# A nanobody against a plasmid stabilization protein, residue by residue

The starting design is a nanobody (VHH) modelled against a plasmid stabilization system protein from Bacteroidia, possibly a single domain of it. All structures and outcomes here are computed predictions, with no experiment behind them.

Target sequence: MALKIKWTEEAEETFDAVIEYLENKWTEKEARNFAQKTNKVIEQIQKNPYQFKASAVENVRKALVTKHNSLFYNVNEEDSIIELYSFWDNRKDPGKLQY

Starting nanobody: QVQLVETGGGLVQAGGSLRLSCATSGFLRDVFIAGWYRQAPGKERELVASIFGRTLTEYADSVKGRFTISRDNAKNTISLEMNSLKPDDTAVYYCNIILWGGRGDNNWGQGTQVTVSS

Predicted structure:
């Protein structure tokens, strides 16, 4: 039972924003490290979709990618899809979080 | 399994330009790493350029400043623009991708020949 990964537009945009930030404020190496950690988290979600904490929104889960960034996703068992919703900067105002 | 088709190779004079294209059967948003590799006769296949996600690129020292990798999610293509070509760039060029969650599944195209005459 293989779960496909589906990227929403928001997940793509927020991922790219993290990469641009790291590239500009730090280094390309830091940006590559973030991409590699993201890939590892996605692999972990595929192996055990429910291992990460549930969010405040029903059916949405939160996986820590780095100290500063979390990935919000859902598991759609009916369609066998893991849907990636957003990369969130954990240092931002939690009142602005929609998940 | 994603299918890859390389095009754009050919014969060009030194100093000339070519644009390679890699068409994919899947959505590029699902791609973790895409890259162009090349193999000259009697040599090992070497990385030419790679792109992580949309924007994070890496180039072999021998092609920096001359080659540009890009991806177009709307066209499901990965491109390599090659300028200021040298005879040493002569090789078969291959496209490769790794999907998110994967560890290096080898999705290779058939390759396209680039020949740079002096």
């Amino acid at each position: 039972m293989a779960l496909k990964i589906k990227w929403t537009e928001e997940a793509e945009e927020t991922f790219d924003a993290v990469i641009e930030y790291l590239e500009n404020k730090w280094t390309e190496k830091e940006a590559r490290n973030f991409a590699q950690k993201t890939n590892k988290v996605i692999e972990q979600i595929q192996k055990n979709p429910y291992q990460f904490k549930a969010s405040a929104v029903e059916n949405v889960r939160k996986a820590l990618v780095t100290k500063h960034n979390s990935l919000f996703y859902n598991v759609n068992e009916e369609d066998s899809i893991i849907e990636l919703y957003s990369f969130w900067d954990n240092r931002k105002d939690p009142g602005k979080l929609q998940y | 399994q994603v299918q890859l088709v390389e095009t754009g190779g050919g014969l060009v004079q030194a100093g000339g330009s070519l644009r390679l294209s890699c068409a994919t059967s899947g959505f590029l948003r699902d791609v973790f790493i895409a890259g162009w590799y090349r193999q000259a006769p009697g040599k090992e296949r070497e990385l030419v350029a790679s792109i992580f996600g949309r924007t994070l690129t890496e180039y072999a020292d021998s092609v920096k400043g001359r080659f540009t990798i890009s991806r177009d999610n709307a066209k499901n293509t990965i491109s390599l623009e090659m300028n200021s070509l040298k005879p040493d760039d002569t090789a078969v060029y291959y496209c490769n991708i790794i999907l998110w969650g994967g560890r290096g599944d080898n999705n290779w195209g058939q390759g396209t020949q680039v020949t740079v005459s002096s």

Numbering runs sequentially along each chain, with no antibody scheme. The nanobody covers a largely helical surface. In CDR1, Phe32 lies against target Ala35, Gln36 and Asn39. CDR2 runs past target Glu12, Asp16, Ile19 and Arg32, while Trp100 of CDR3 reaches between the helices and the strand carrying target Trp7.

Every replacement is in the nanobody, and each design is built on and compared with the best design so far.

## CDR2 and the aromatic contacts

Q: What does Thr55→Ile do in CDR2?

A: It comes out ahead in the prediction and is carried forward. Threonine only grazes target Ile19 and Glu23, whereas isoleucine rests against Asp16, Ile19 and Glu20. The larger, nonpolar side chain probably covers Ile19 and the carbon stems of its acidic neighbours better.

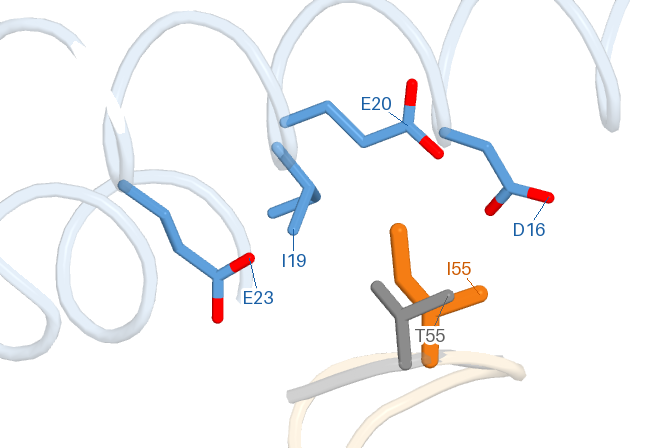
Thr55→Ile beside target Asp16, Ile19, Glu20 and Glu23, with the old side chain gray, the new one orange and target residues blue. Throughout, dashed lines are the polar contacts of just the one model drawn; the text goes by what most predictions agree on, which may be fewer bonds.

Q: How does Trp100→Ile fare in CDR3?

A: The predicted loss is large. Tryptophan spans a mostly hydrophobic pocket formed by target Trp7, Phe15, Thr38, Asn39 and Ile42. With isoleucine, the nanobody cannot be placed reliably, suggesting that a small aliphatic group cannot stand in for the broad ring.

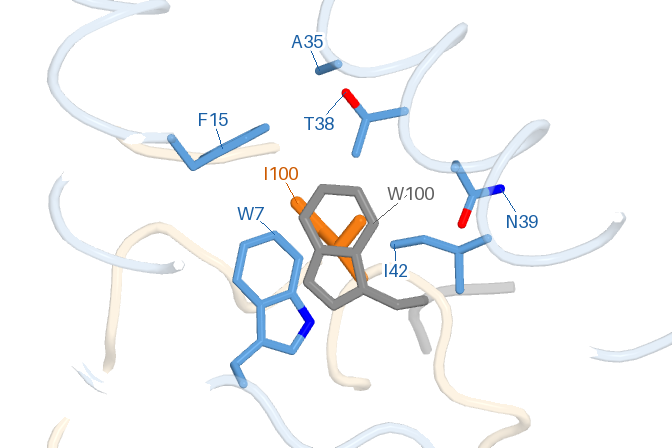
Trp100→Ile with target Trp7, Phe15, Thr38, Asn39 and Ile42.

Q: And Phe32→Leu in CDR1?

A: Predicted binding is sharply reduced. Phenylalanine covers target Ala35, Gln36 and Asn39, but leucine yields no dependable binding geometry. A flat ring may suit this stretch of helix better than a branched chain.

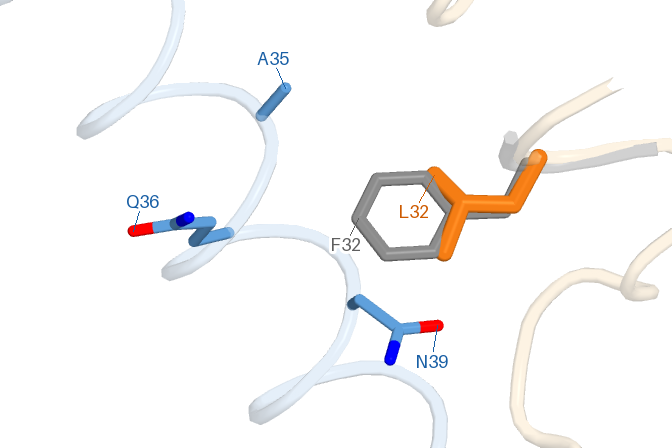
Phe32→Leu with target Ala35, Gln36 and Asn39.

## The charged residues

Q: What happens with Glu58→Asp in CDR2?

A: The predicted effect is negative. Glutamate forms a salt bridge with target Arg32, despite lying near the like-charged target Glu28. Aspartate, one carbon shorter, hardly reaches Arg32, so length may matter. Other contacts change too, including the loss of binder Arg103's salt bridge to target Glu43.

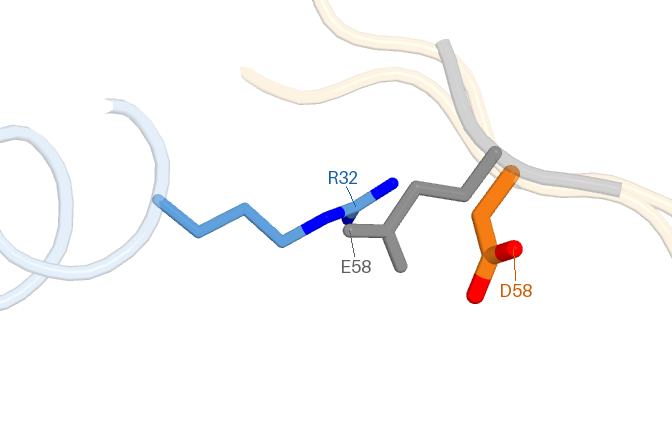
Glu58→Asp beside target Arg32.

Q: How does Arg54→Lys, also in CDR2, compare?

A: It comes out behind in the prediction. Arginine pairs with both target Glu12 and Asp16, while lysine holds only Asp16. Neighbouring binder Ile55 also trades its contacts for one with target Glu23. Arginine's wide guanidinium group seems better suited to bridging these acids.

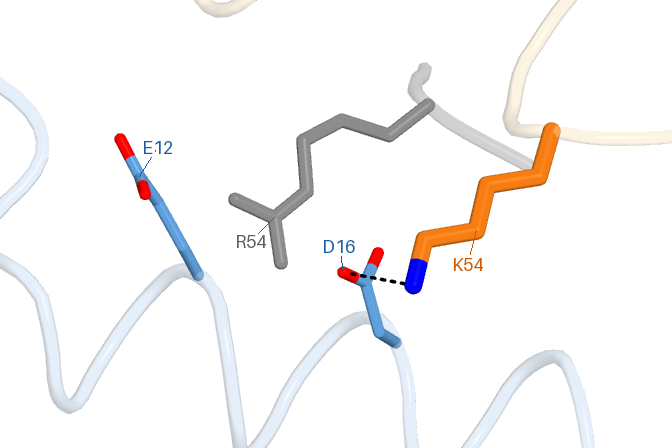
Arg54→Lys with target Glu12 and Asp16.

Q: What about Arg103→Ser in CDR3?

A: This gives a predicted loss. Arginine forms a salt bridge with target Glu43, though near the positive Lys47; serine makes no lasting contact. Binder Gly102 gains a backbone hydrogen bond to target Gln46, but binder Leu56 leaves target Glu23. The missing charge pair may be only part of the cause.

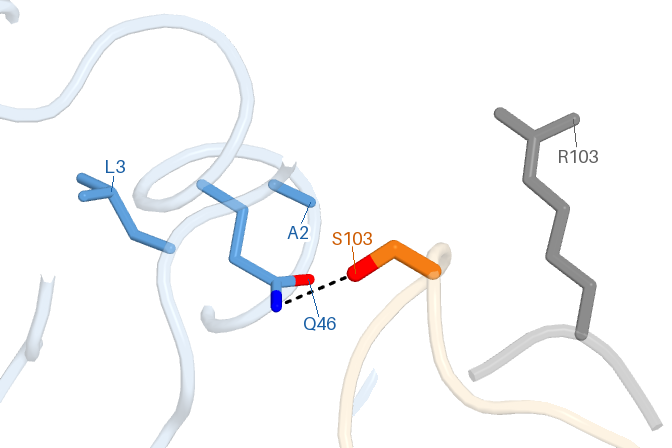
Arg103→Ser, with the old binder overlaid on the new pose, near target Ala2, Leu3 and Gln46.

## Around target Asn39

Q: What does Phe32→Ile do?

A: It falls far behind in the prediction. No trustworthy pose emerges to replace the ring's fit over target Ala35, Gln36 and Asn39. As with leucine, being hydrophobic is apparently not enough.

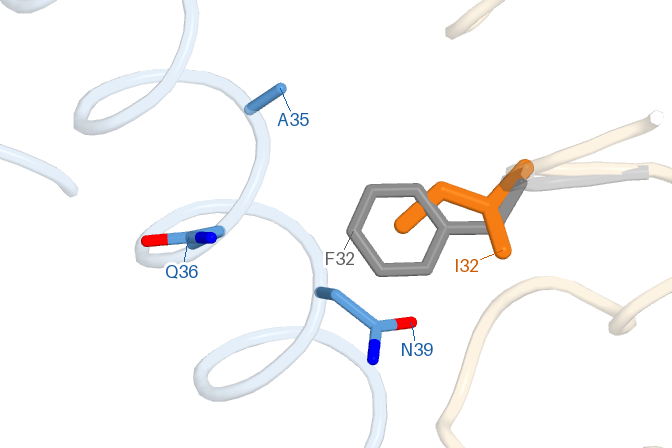
Phe32→Ile with target Ala35, Gln36 and Asn39.

Q: And Phe32→Val?

A: Again the predicted loss is large, and the nanobody's placement becomes uncertain. Valine is smaller still, and presumably covers little of the helix surface that phenylalanine occupies.

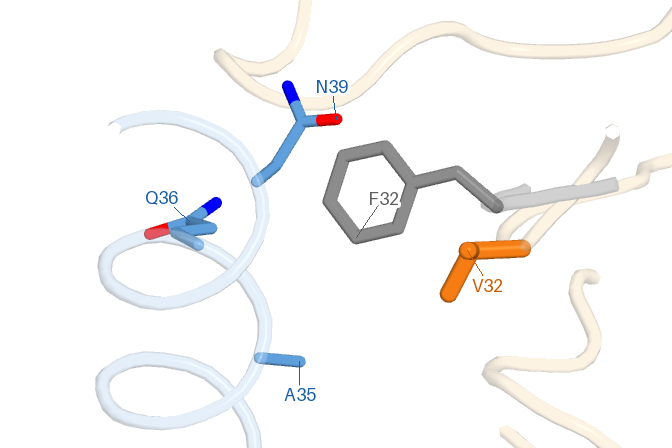
Phe32→Val, overlaid on the earlier design's pose, with target Ala35, Gln36 and Asn39.

Q: How does Trp100→Leu fare?

A: The predicted effect is strongly negative, with no reliable pose. Leucine branches differently from isoleucine but has the same volume, probably too little to stretch from target Trp7 and Phe15 to Ile42.

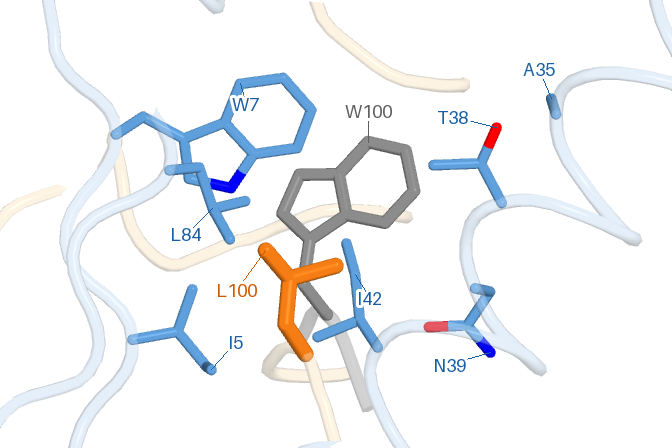
Trp100→Leu near target Trp7, Thr38, Asn39 and Ile42.

Q: What follows from Gly101→Leu, next door in CDR3?

A: Predicted binding is greatly reduced. Leucine keeps glycine's backbone hydrogen bond to target Asn39, adds one to Trp7, and nestles against Phe15, Thr38 and Asn39. However, the pose shifts: binder Phe32 leaves target Ala35 and Gln36, and binder Arg54 loses its salt bridge to target Glu12. The local gains seem to cost the wider fit.

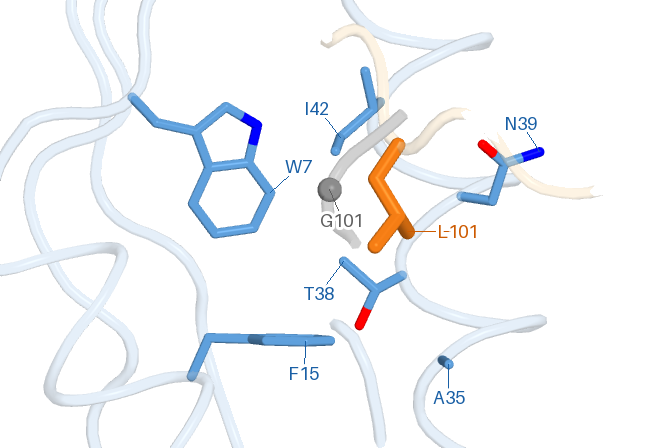
Gly101→Leu, with the old binder overlaid on the new pose, near target Trp7, Phe15, Thr38 and Asn39.

Q: What does Phe32→Thr do?

A: It brings a steep predicted loss, and the modelled complex is unreliable. Threonine's hydroxyl could in principle bond to target Gln36 or Asn39, but this small side chain shares the others' lack of a ring.

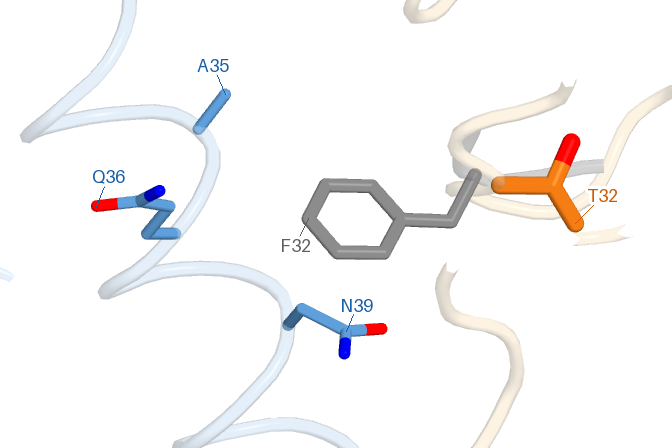
Phe32→Thr with target Ala35, Gln36 and Asn39.

## CDR2 along the helices

Q: What is the effect of Phe52→Tyr in CDR2?

A: The predicted effect is positive, making this the best design so far, with Ile55 retained. Both rings lie against target Arg32. Binder Leu56 gains contact with target Ile19, while the salt bridges from binder Glu58 and Arg103 disappear. Tyrosine's hydroxyl may suit the polar surroundings, but the contacts do not clearly explain the gain.

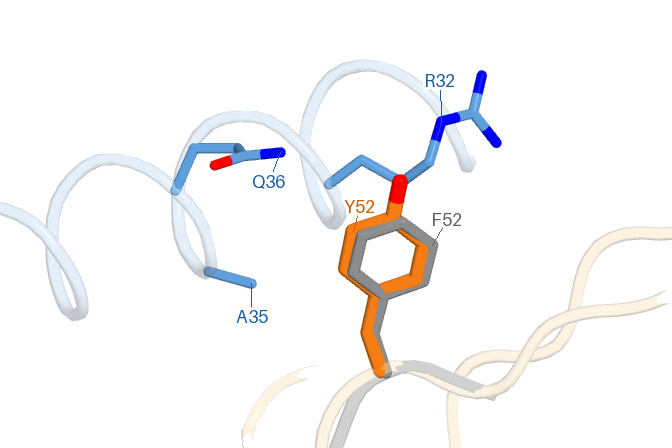
Phe52→Tyr with target Arg32, Ala35 and Gln36.

Q: How does Leu56→Ile compare?

A: Predicted binding is reduced. Leucine sits among target Ile19, Glu23, Ala31 and Arg32; isoleucine exchanges Glu23 for Glu28. Binder Glu58 regains its salt bridge to target Arg32 but loses its close packing there, and binder Arg54 loses its bridge to target Glu12. Branching nearer the backbone may disturb the loop's fit.

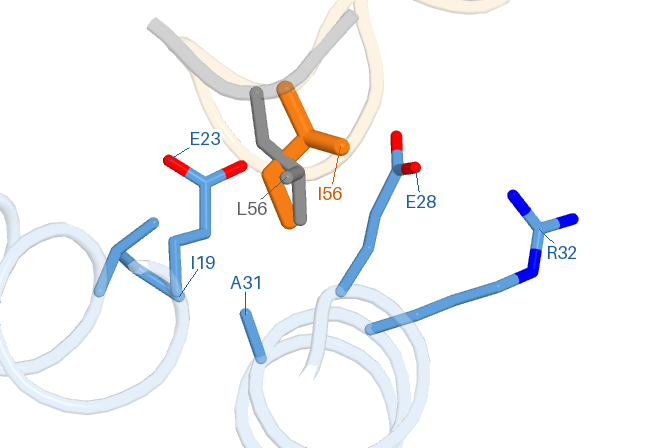
Leu56→Ile with target Ile19, Glu23, Glu28, Ala31 and Arg32.

Q: What about Arg54→Tyr?

A: This design comes out far behind in the prediction. Uncharged tyrosine only brushes target Glu12 and Asp16, and binder Leu56 slips off target Ile19. The series fits a preference for charge pairing: arginine engages both acids, lysine one and tyrosine neither.

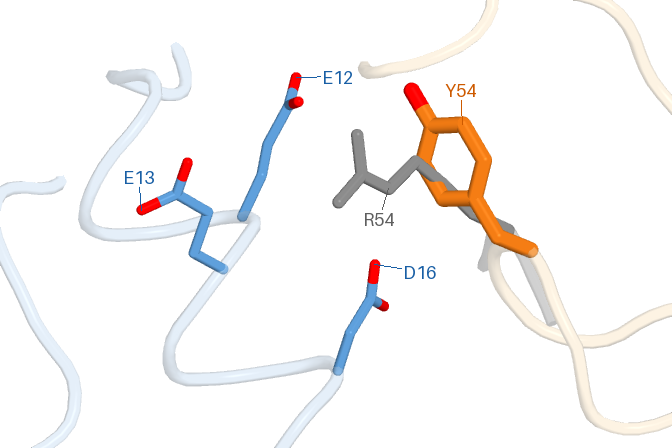
Arg54→Tyr with target Glu12, Glu13 and Asp16.

## Across the three loops

Q: What happens with Gly101→Tyr in CDR3?

A: The result is a large predicted loss. Tyrosine keeps the backbone hydrogen bond to target Asn39 and reaches Ile5 and Ile42, but binder Gly102 loses its own bond to Asn39. Accommodating the ring may distort the loop.

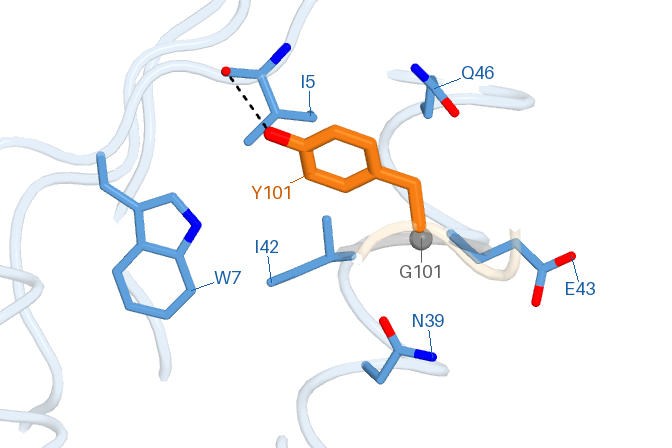
Gly101→Tyr near target Ile5, Asn39, Ile42 and Gln46.

Q: And Leu56→Arg in CDR2?

A: Predicted binding drops sharply. Arginine still touches target Ile19 and forms a salt bridge with Glu23, but gives up Ala31 and Arg32. Binder Glu58 also stops resting on target Arg32. The new charge pair apparently cannot make up for leucine's snug nonpolar fit.

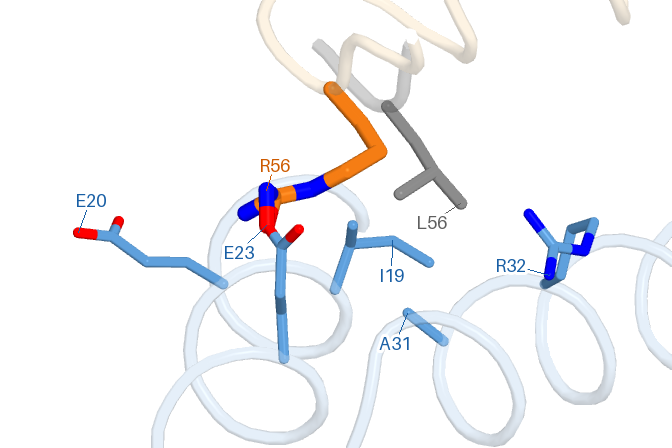
Leu56→Arg with target Ile19, Glu23, Ala31 and Arg32.

Q: How does Phe32→Ile fare in CDR1 now that Tyr52 is present?

A: The predicted effect is heavily negative, as before. Without the ring over target Ala35, Gln36 and Asn39, the pose is again uncertain, so Tyr52 does not appear to compensate.

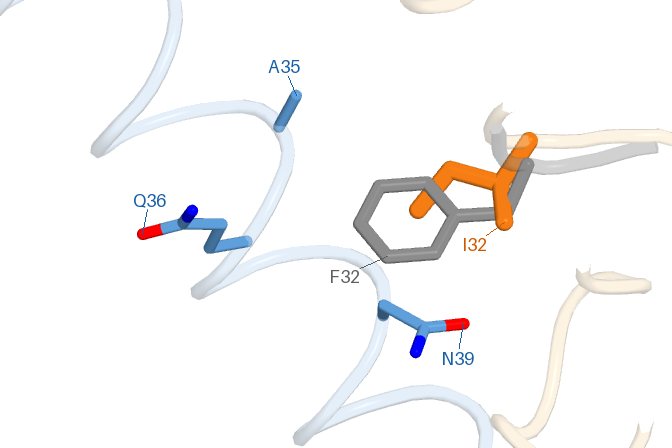
Phe32→Ile with target Ala35, Gln36 and Asn39.

Q: What does Gly101→Ser do in CDR3?

A: It lands far behind in the prediction. Serine keeps the backbone bond to target Asn39 and adds a hydrogen bond to Gln46, yet binder Gly102 loses its bond to Asn39. Since small and large side chains both fare poorly, the loop probably needs glycine's backbone freedom or close approach.

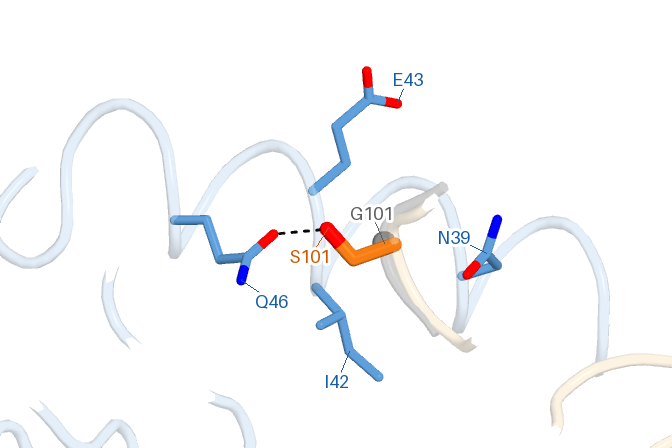
Gly101→Ser with target Asn39, Ile42, Glu43 and Gln46.

## What this target wants

The best design overall carries Thr55→Ile/Phe52→Tyr. It comes out far ahead of the start in the prediction, and its interface is modelled with confidence.

Final nanobody: QVQLVETGGGLVQAGGSLRLSCATSGFLRDVFIAGWYRQAPGKERELVASIYGRILTEYADSVKGRFTISRDNAKNTISLEMNSLKPDDTAVYYCNIILWGGRGDNNWGQGTQVTVSS

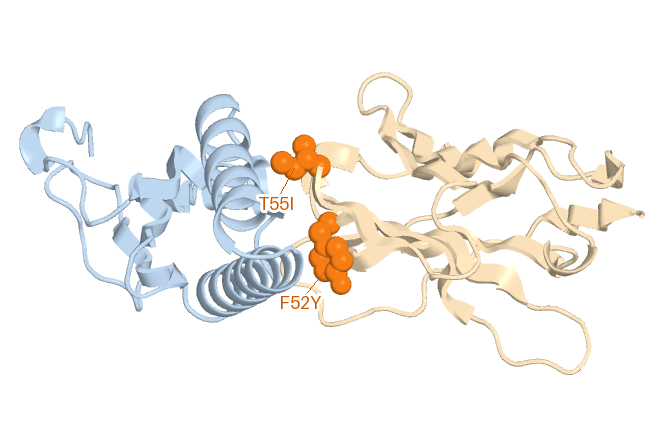
The final complex, with the target pale blue, the binder pale orange and side chains that differ from the start as orange spheres.

The predictions favor large aromatic anchors on the binder: Trp100 in the pocket lined by target Trp7, Phe15 and Ile42, and Phe32 over target Ala35, Gln36 and Asn39. They also favor glycine at binder position 101, where it and Gly102 offer backbone hydrogen bonds to target Asn39.

In CDR2, they favor Arg54 for target Glu12 and Asp16, nonpolar Ile55 and Leu56 around target Ile19, and Tyr52 and the longer acid Glu58 against target Arg32. In CDR3, arginine is preferred to serine at 103, although its salt bridge is absent from the final model.

The changes to avoid, by these predictions, are shrinking the aromatic anchors, adding a side chain at 101, and trading Leu56's fit or Arg54's paired salt bridges for a new contact elsewhere.